Editing an antibody against a Limnohabitans copper-binding protein

The target is a copper-binding protein from an unclassified Limnohabitans, or possibly one domain of it: MVKFLKPMLSVLVLCGGLSCGMTGMAQTAPQTPQTRSSAAAFTEAEVKKVDLSTGKVTLRHGEIKSLDMPPMTMVFTVKDKSLLQGVVAGDQVRFVVVSENGKLVITELVK

The starting binder is an antibody Fv: VH: QVQLQQSGADLVRPGASVKLSCTASGFDIKDYWLHWVKQRPEQGLEWIGRINQWKRNTKYAPKFQDKATLTADTSSNTAYLQLSSLTSEDTAVYYCGRFYDESSWGQGTTLTVSS VL: DIVMTQSQKLMSTSVGDRVSITCKASQIVSVFLAWYQQKPGQSPKPLIYLASNRNTGVPDRFTGSGSGTDFTLTINNVQSDDLADYFCLQMHKAPYTFGAGTKLELK

The site centers on target residues Leu67 to Val75, which run from a helix through a loop into a strand. Lys48, Arg60 and His61 lie on one flank, and Gly102 to Leu104 on the other. Binder residues are marked VH or VL and numbered sequentially along each chain; unmarked residues are the target's.

All structures and binding effects here are computed estimates, untested by experiment. Each mutant is built from and compared with the best design so far, the template.

VL Leu50, in CDR-L2, rests against Met69 and Met74. Would VL Leu50Val be preferred over the template? No, the two are predicted to bind about equally. Valine keeps Met74 and trades Met69 for Leu104, apparently an even exchange of hydrophobic contacts. The template stays.

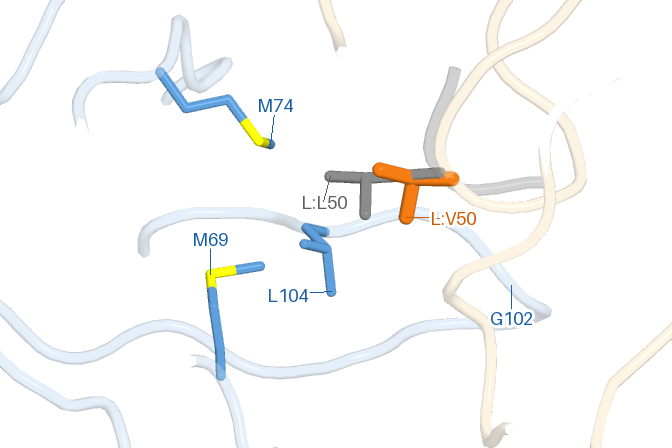
VL Leu50Val with Met69, Met74 and Leu104, showing the old side chain in gray, the new one in orange and target residues in blue. Here and below, any dashes link polar atoms that lie close in one sampled model; the description keeps to bonds found in a majority of the models.

VH Trp54, in CDR-H2, lies against Arg60, Pro71 and Met72. Is VH Trp54Arg predicted to be the better binder? No, it is predicted to be far worse. The ring's packing disappears, the new positive charge sits near Arg60, and VH Asp31 loses its salt bridge to that residue. Lost surface and repulsion probably both contribute.

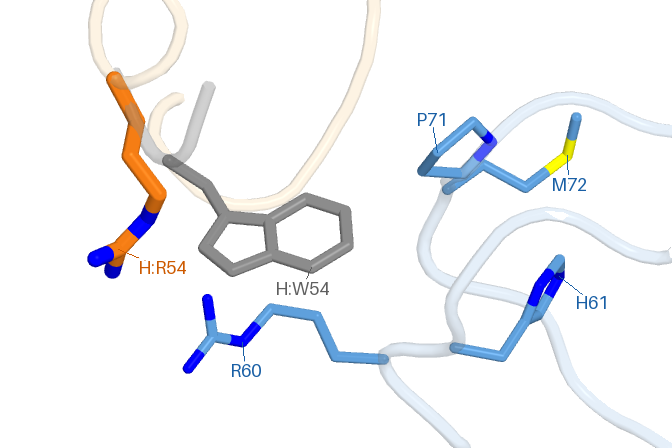
VH Trp54Arg with Arg60, His61, Pro71 and Met72.

VH Asp101, in CDR-H3, touches Val75. Does VH Asp101Asn damage the interface? No, predicted binding holds. Asparagine adds contact with Met74 and a hydrogen bond to the Val75 backbone, for no net gain. The negative charge seems dispensable, and the template is unchanged.

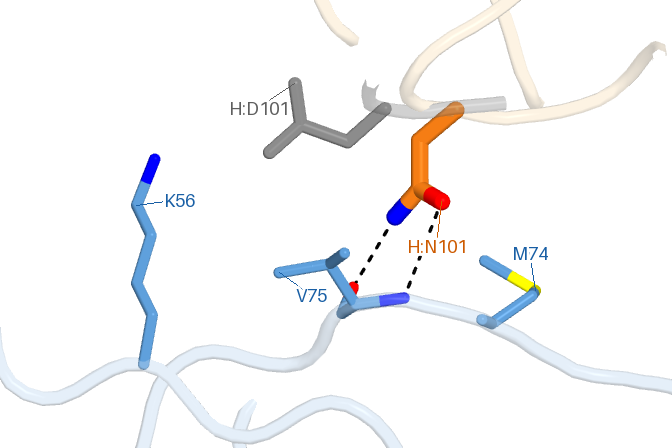
VH Asp101Asn with Lys56, Met74 and Val75.

VH Asp31, in CDR-H1, forms salt bridges with Lys48 and Arg60 and a backbone hydrogen bond with Thr73. Does VH Asp31Tyr raise binding, lower it or leave it alone? Predicted binding falls. Tyrosine finds no stable partner, and the binder shifts, giving up contacts with Val75, Asp68 and Gly102 while gaining one with Leu104. The salt bridges likely help hold the whole pose.

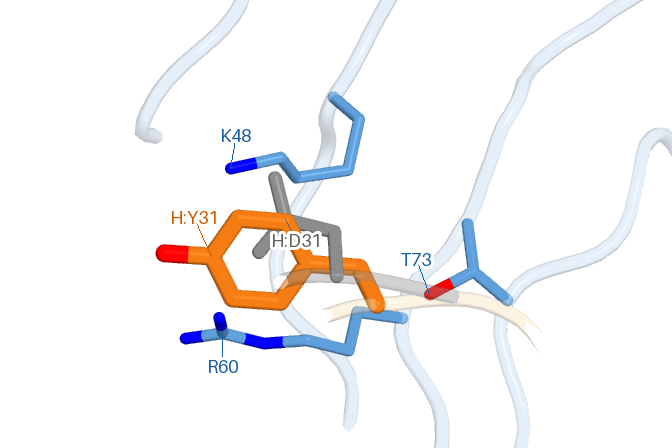
VH Asp31Tyr with Lys48, Arg60 and Thr73.

Does VH Asp101Tyr, which puts a ring in place of the acid touching Val75, disrupt association? No, modeled association is essentially unaffected. Tyrosine also rests on Val75, and VL Tyr49 picks up Met74. There seems to be room for bulk but no reward for it, so the template stands.

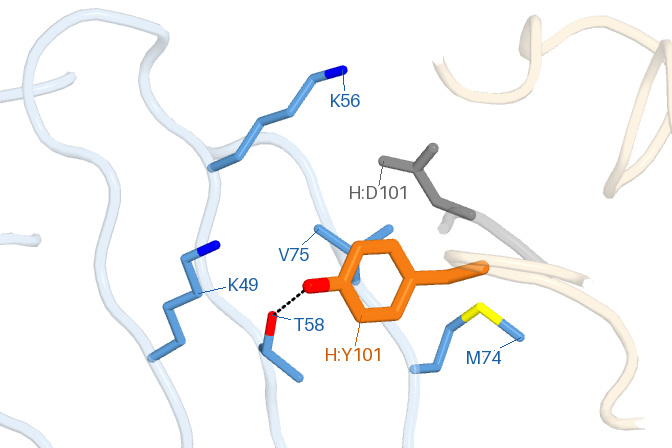
VH Asp101Tyr with Thr58, Met74 and Val75.

VH Trp54Gly removes the ring that meets Arg60, Pro71 and Met72, and comes paired with VH Asp101Tyr beside Val75. Would this mutant be favored? No, the template is predicted to bind far better. Tyrosine keeps Val75, but glycine makes no lasting contact, and VL Phe32 leaves Asp68. Since VH Asp101Tyr alone was neutral, the missing tryptophan is the likely cause.

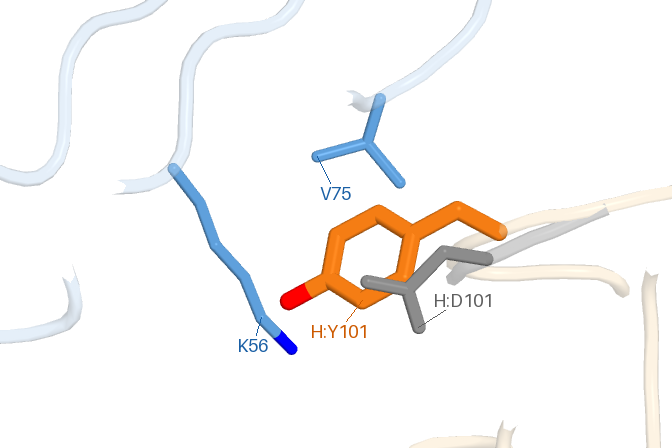
The VH Asp101Tyr edit of the pair, with Lys56 and Val75.

VH Lys30, in CDR-H1, sits near the like-charged Lys48, while VL Met91, in CDR-L3, has no regular target contact. Does combining VH Lys30Glu with VL Met91Glu give a better binder? Yes, predicted binding improves, and both edits enter the template. Neither glutamate holds a steady contact, and contacts elsewhere with Met72, Asp68 and Gly102 lapse. Relief of repulsion near Lys48 is plausible, but neither edit is tried alone, so the credit stays with the pair.

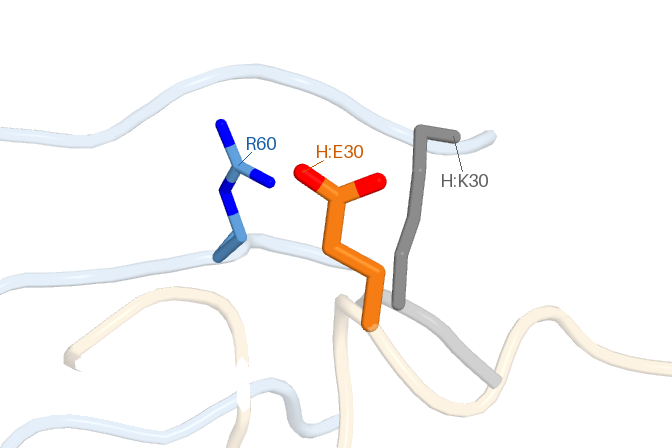
The VH Lys30Glu edit of the pair, with Arg60.

VL Phe32, in CDR-L1, now lies against Leu67 and Met69. Does VL Phe32Tyr harm the interface? No, binding is expected to stay about level. Tyrosine packs against Asp68 and Met69 and hydrogen bonds to the backbone from Leu67 to Met69. Those bonds may only repay the cost of taking the hydroxyl out of water. Phenylalanine stays.

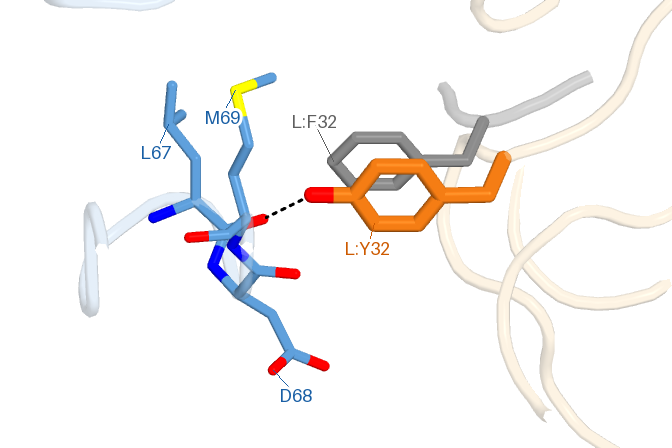
VL Phe32Tyr with Leu67, Asp68 and Met69.

VH Asp101 currently touches Met74 and Val75, and VL Phe32 covers Leu67 and Met69. How do VH Asp101Asn and VL Phe32Leu together affect binding? Predicted binding drops sharply. Asparagine keeps both contacts, but leucine only grazes Met69, and VH Asp31 stops packing against Arg60. The asparagine was harmless on the earlier template, which points to the lost ring without proving it.

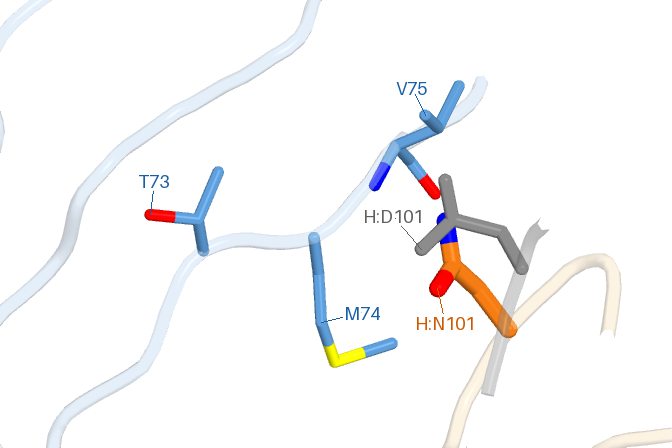
The VH Asp101Asn edit of the pair, with Thr73, Met74 and Val75.

Does VL Phe32Val alone, shrinking the side chain on Leu67 and Met69, disrupt association? Yes, severely in the prediction. Valine reaches only Asp68. Other VL residues gain contacts, but VH Trp54 and VH Lys55 both come off Pro71. A small hydrophobic group apparently cannot seat the target's loop as a ring does.

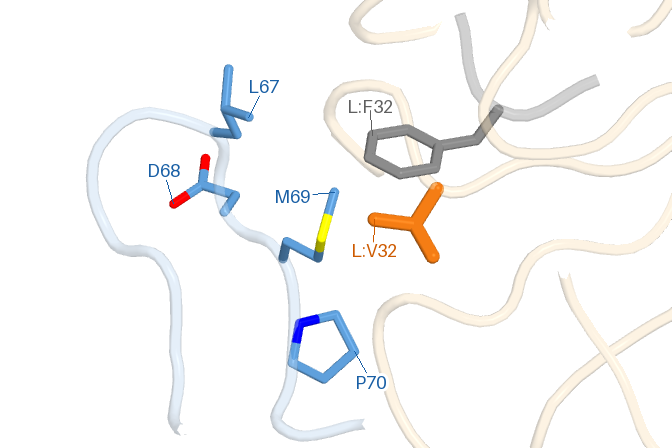
VL Phe32Val with Leu67, Asp68, Met69 and Pro70.

VH Tyr32, in CDR-H1, rests on Thr73, and VL Leu50 now meets Met74 and Leu104. Would a mutant with VH Tyr32Lys and VL Leu50Lys be preferred? No, it is predicted to bind far worse, and it cannot be placed reliably on the target. Putting charges against uncharged surface is probably costly, though either edit could be responsible.

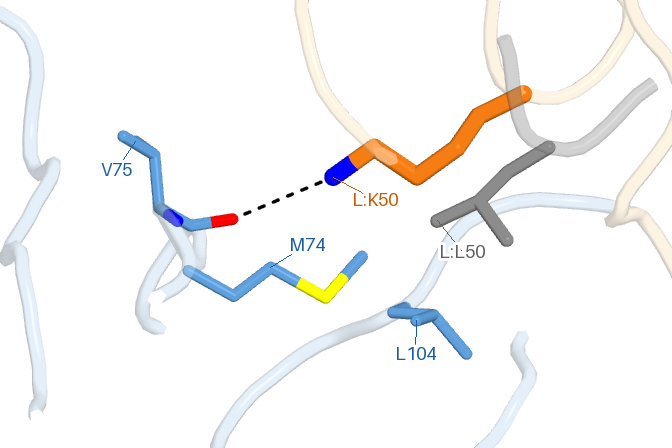
The VL Leu50Lys edit of the pair, with Met74, Val75 and Leu104.

VL His92, in CDR-L3, touches Asp68. Is VL His92Arg predicted to bind better? No, it comes out comparable and is not kept. Arginine preserves the contact and adds a salt bridge to Asp68. Ion pairs exposed to water often contribute little, which may be the case here.

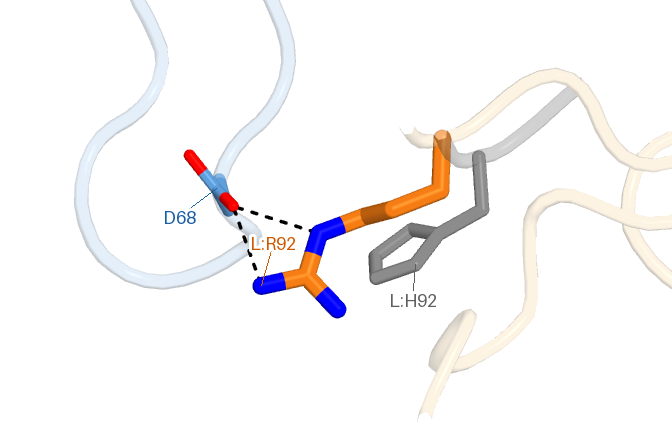
VL His92Arg with Asp68.

VL Val31, in CDR-L1, just brushes Gly102. Does VL Val31Met damage the interface? No, it is predicted to benefit binding and joins the template. Methionine reaches Leu67 and Leu104, and VL Ser52 regains its hydrogen bond to the Gly102 backbone. The longer, flexible side chain seems to cover a hydrophobic patch beyond valine's reach.

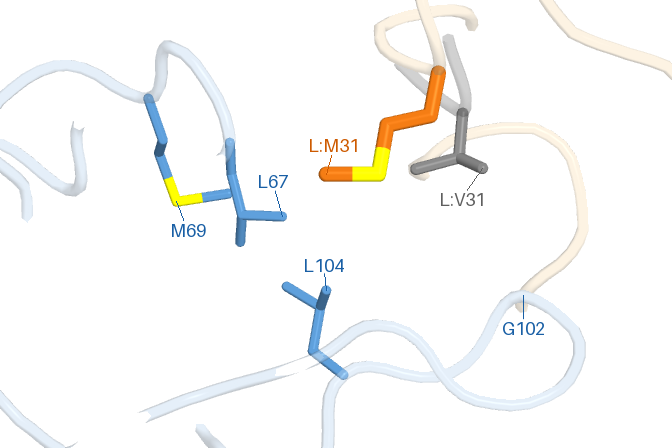
VL Val31Met with Leu67, Met69, Gly102 and Leu104.

In this template, VH Asp101 touches Met74 and Val75 and hydrogen bonds to the Val75 backbone. Which way does VH Asp101Ser move binding? Predicted binding is about unchanged. Serine loses Met74 but keeps both interactions with Val75, which VH Glu102 now touches too. The position again looks permissive, and aspartate remains.

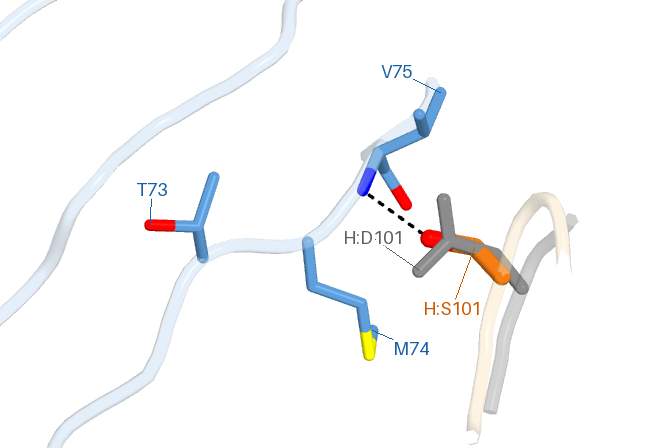
VH Asp101Ser with Thr73, Met74 and Val75.

VL Phe32 now sits against Asp68 and Met69. Does VL Phe32Arg disrupt association? Yes, modeled binding is far weaker. Arginine touches Asp68 and Pro70 and hydrogen bonds to the Asp68 backbone, but forms no salt bridge and misses Met69. VL Met31 also loses Leu104, and VL His92 loses Asp68. Length and charge seem to be poor substitutes for an aromatic face.

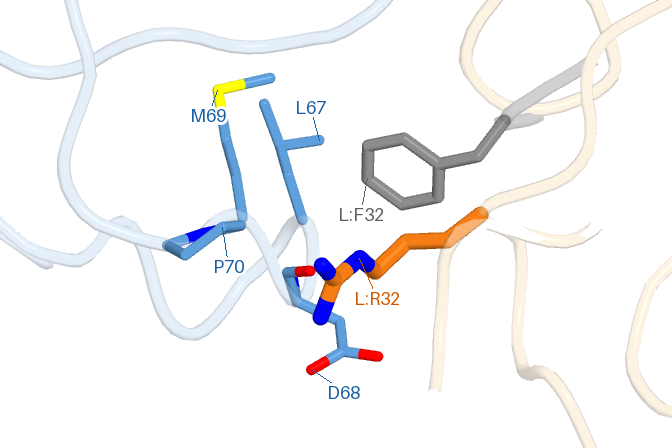
VL Phe32Arg with Leu67, Asp68, Met69 and Pro70.

VH Asn52, in CDR-H2, has no consistent target contact. Would VH Asn52Leu be preferred over the template? Yes, it is predicted to bind better and is carried forward. Leucine makes only glancing contact with Pro71, too little to explain the gain clearly. A nonpolar neighbor may suit the proline or help support the binder's loop.

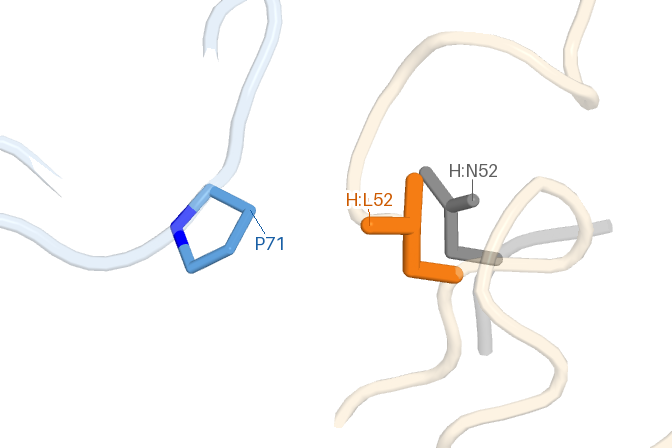
VH Asn52Leu with Pro71.

VH Asp31 still pairs with Lys48 and Arg60 and hydrogen bonds through the backbone to Thr73. Is VH Asp31Arg predicted to be the better binder? No, it is far worse, and the model finds no trustworthy binding position. Tyrosine here removed the attraction to the two basic residues, and arginine likely adds repulsion to that loss.

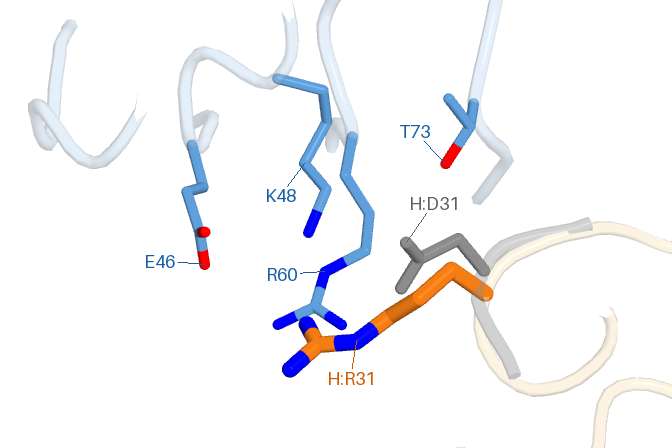
VH Asp31Arg overlaid on the template's pose, with Glu46, Lys48, Arg60 and Thr73.

In CDR-L1, VL Ser30 has no persistent contact, and VL Phe32 meets Asp68 and Met69. Do VL Ser30Arg and VL Phe32Tyr together hurt the interface? No, predicted binding holds without improving, and neither is kept. Arginine touches Leu67 and hydrogen bonds to the Ser66 backbone, while tyrosine rests on Met69 and bonds to the Leu67 backbone. Extra polar contacts along this stretch again seem to buy little.

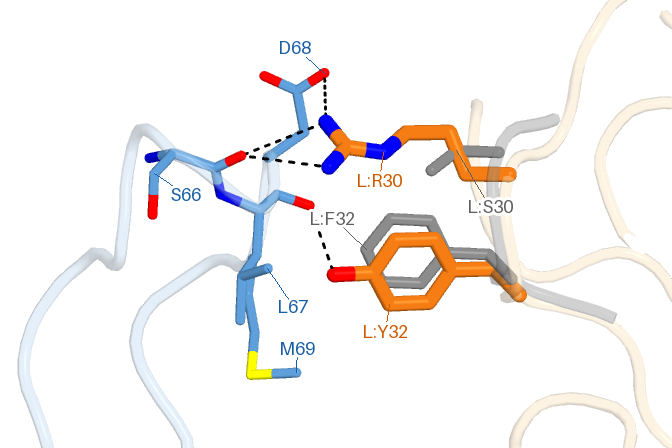
VL Ser30Arg and VL Phe32Tyr with Ser66, Leu67, Asp68 and Met69.

The best design carries VH Lys30Glu, VH Asn52Leu, VL Val31Met and VL Met91Glu. It is predicted to bind far better than the starting antibody, with a confidently modeled interface.

Its sequence is: VH: QVQLQQSGADLVRPGASVKLSCTASGFDIEDYWLHWVKQRPEQGLEWIGRILQWKRNTKYAPKFQDKATLTADTSSNTAYLQLSSLTSEDTAVYYCGRFYDESSWGQGTTLTVSS VL: DIVMTQSQKLMSTSVGDRVSITCKASQIVSMFLAWYQQKPGQSPKPLIYLASNRNTGVPDRFTGSGSGTDFTLTINNVQSDDLADYFCLQEHKAPYTFGAGTKLELK

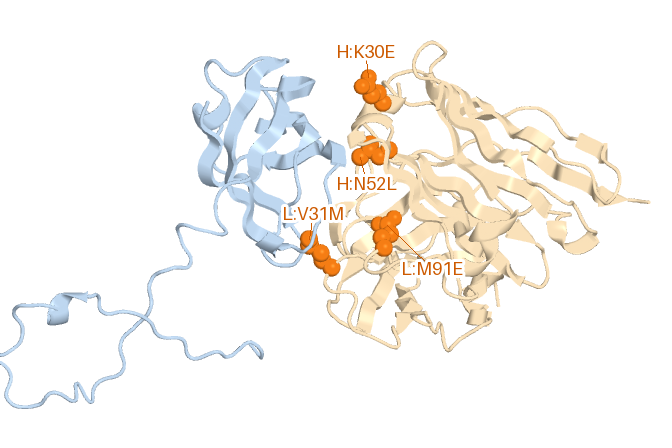
The final complex, with the target in pale blue, the binder in pale orange and side chains that differ from the start as orange spheres.

The predictions favor an interface carried by an acid and large rings. They call for aspartate at VH 31 facing Lys48 and Arg60, tryptophan at VH 54 against Arg60 and Pro71, and phenylalanine or tyrosine at VL 32 over Met69. Around these, they favor methionine at VL 31 to reach Leu67 and Leu104, leucine at VH 52 near Pro71, and the glutamates at VH 30 and VL 91 as a pair. VH Trp33 and VH Tyr100 cover Met72 and Met74 in the final model, but neither was varied.

VH 101 accepts small, polar or aromatic side chains, VL 50 takes leucine or valine, and VL 92 takes histidine or arginine. Added hydrogen bonds or salt bridges from Ser66 to Met69 bring no predicted gain. The things to avoid are positive charge facing Lys48 and Arg60, lysines placed together at VH 32 and VL 50, and loss of the ring at VH 54 or VL 32.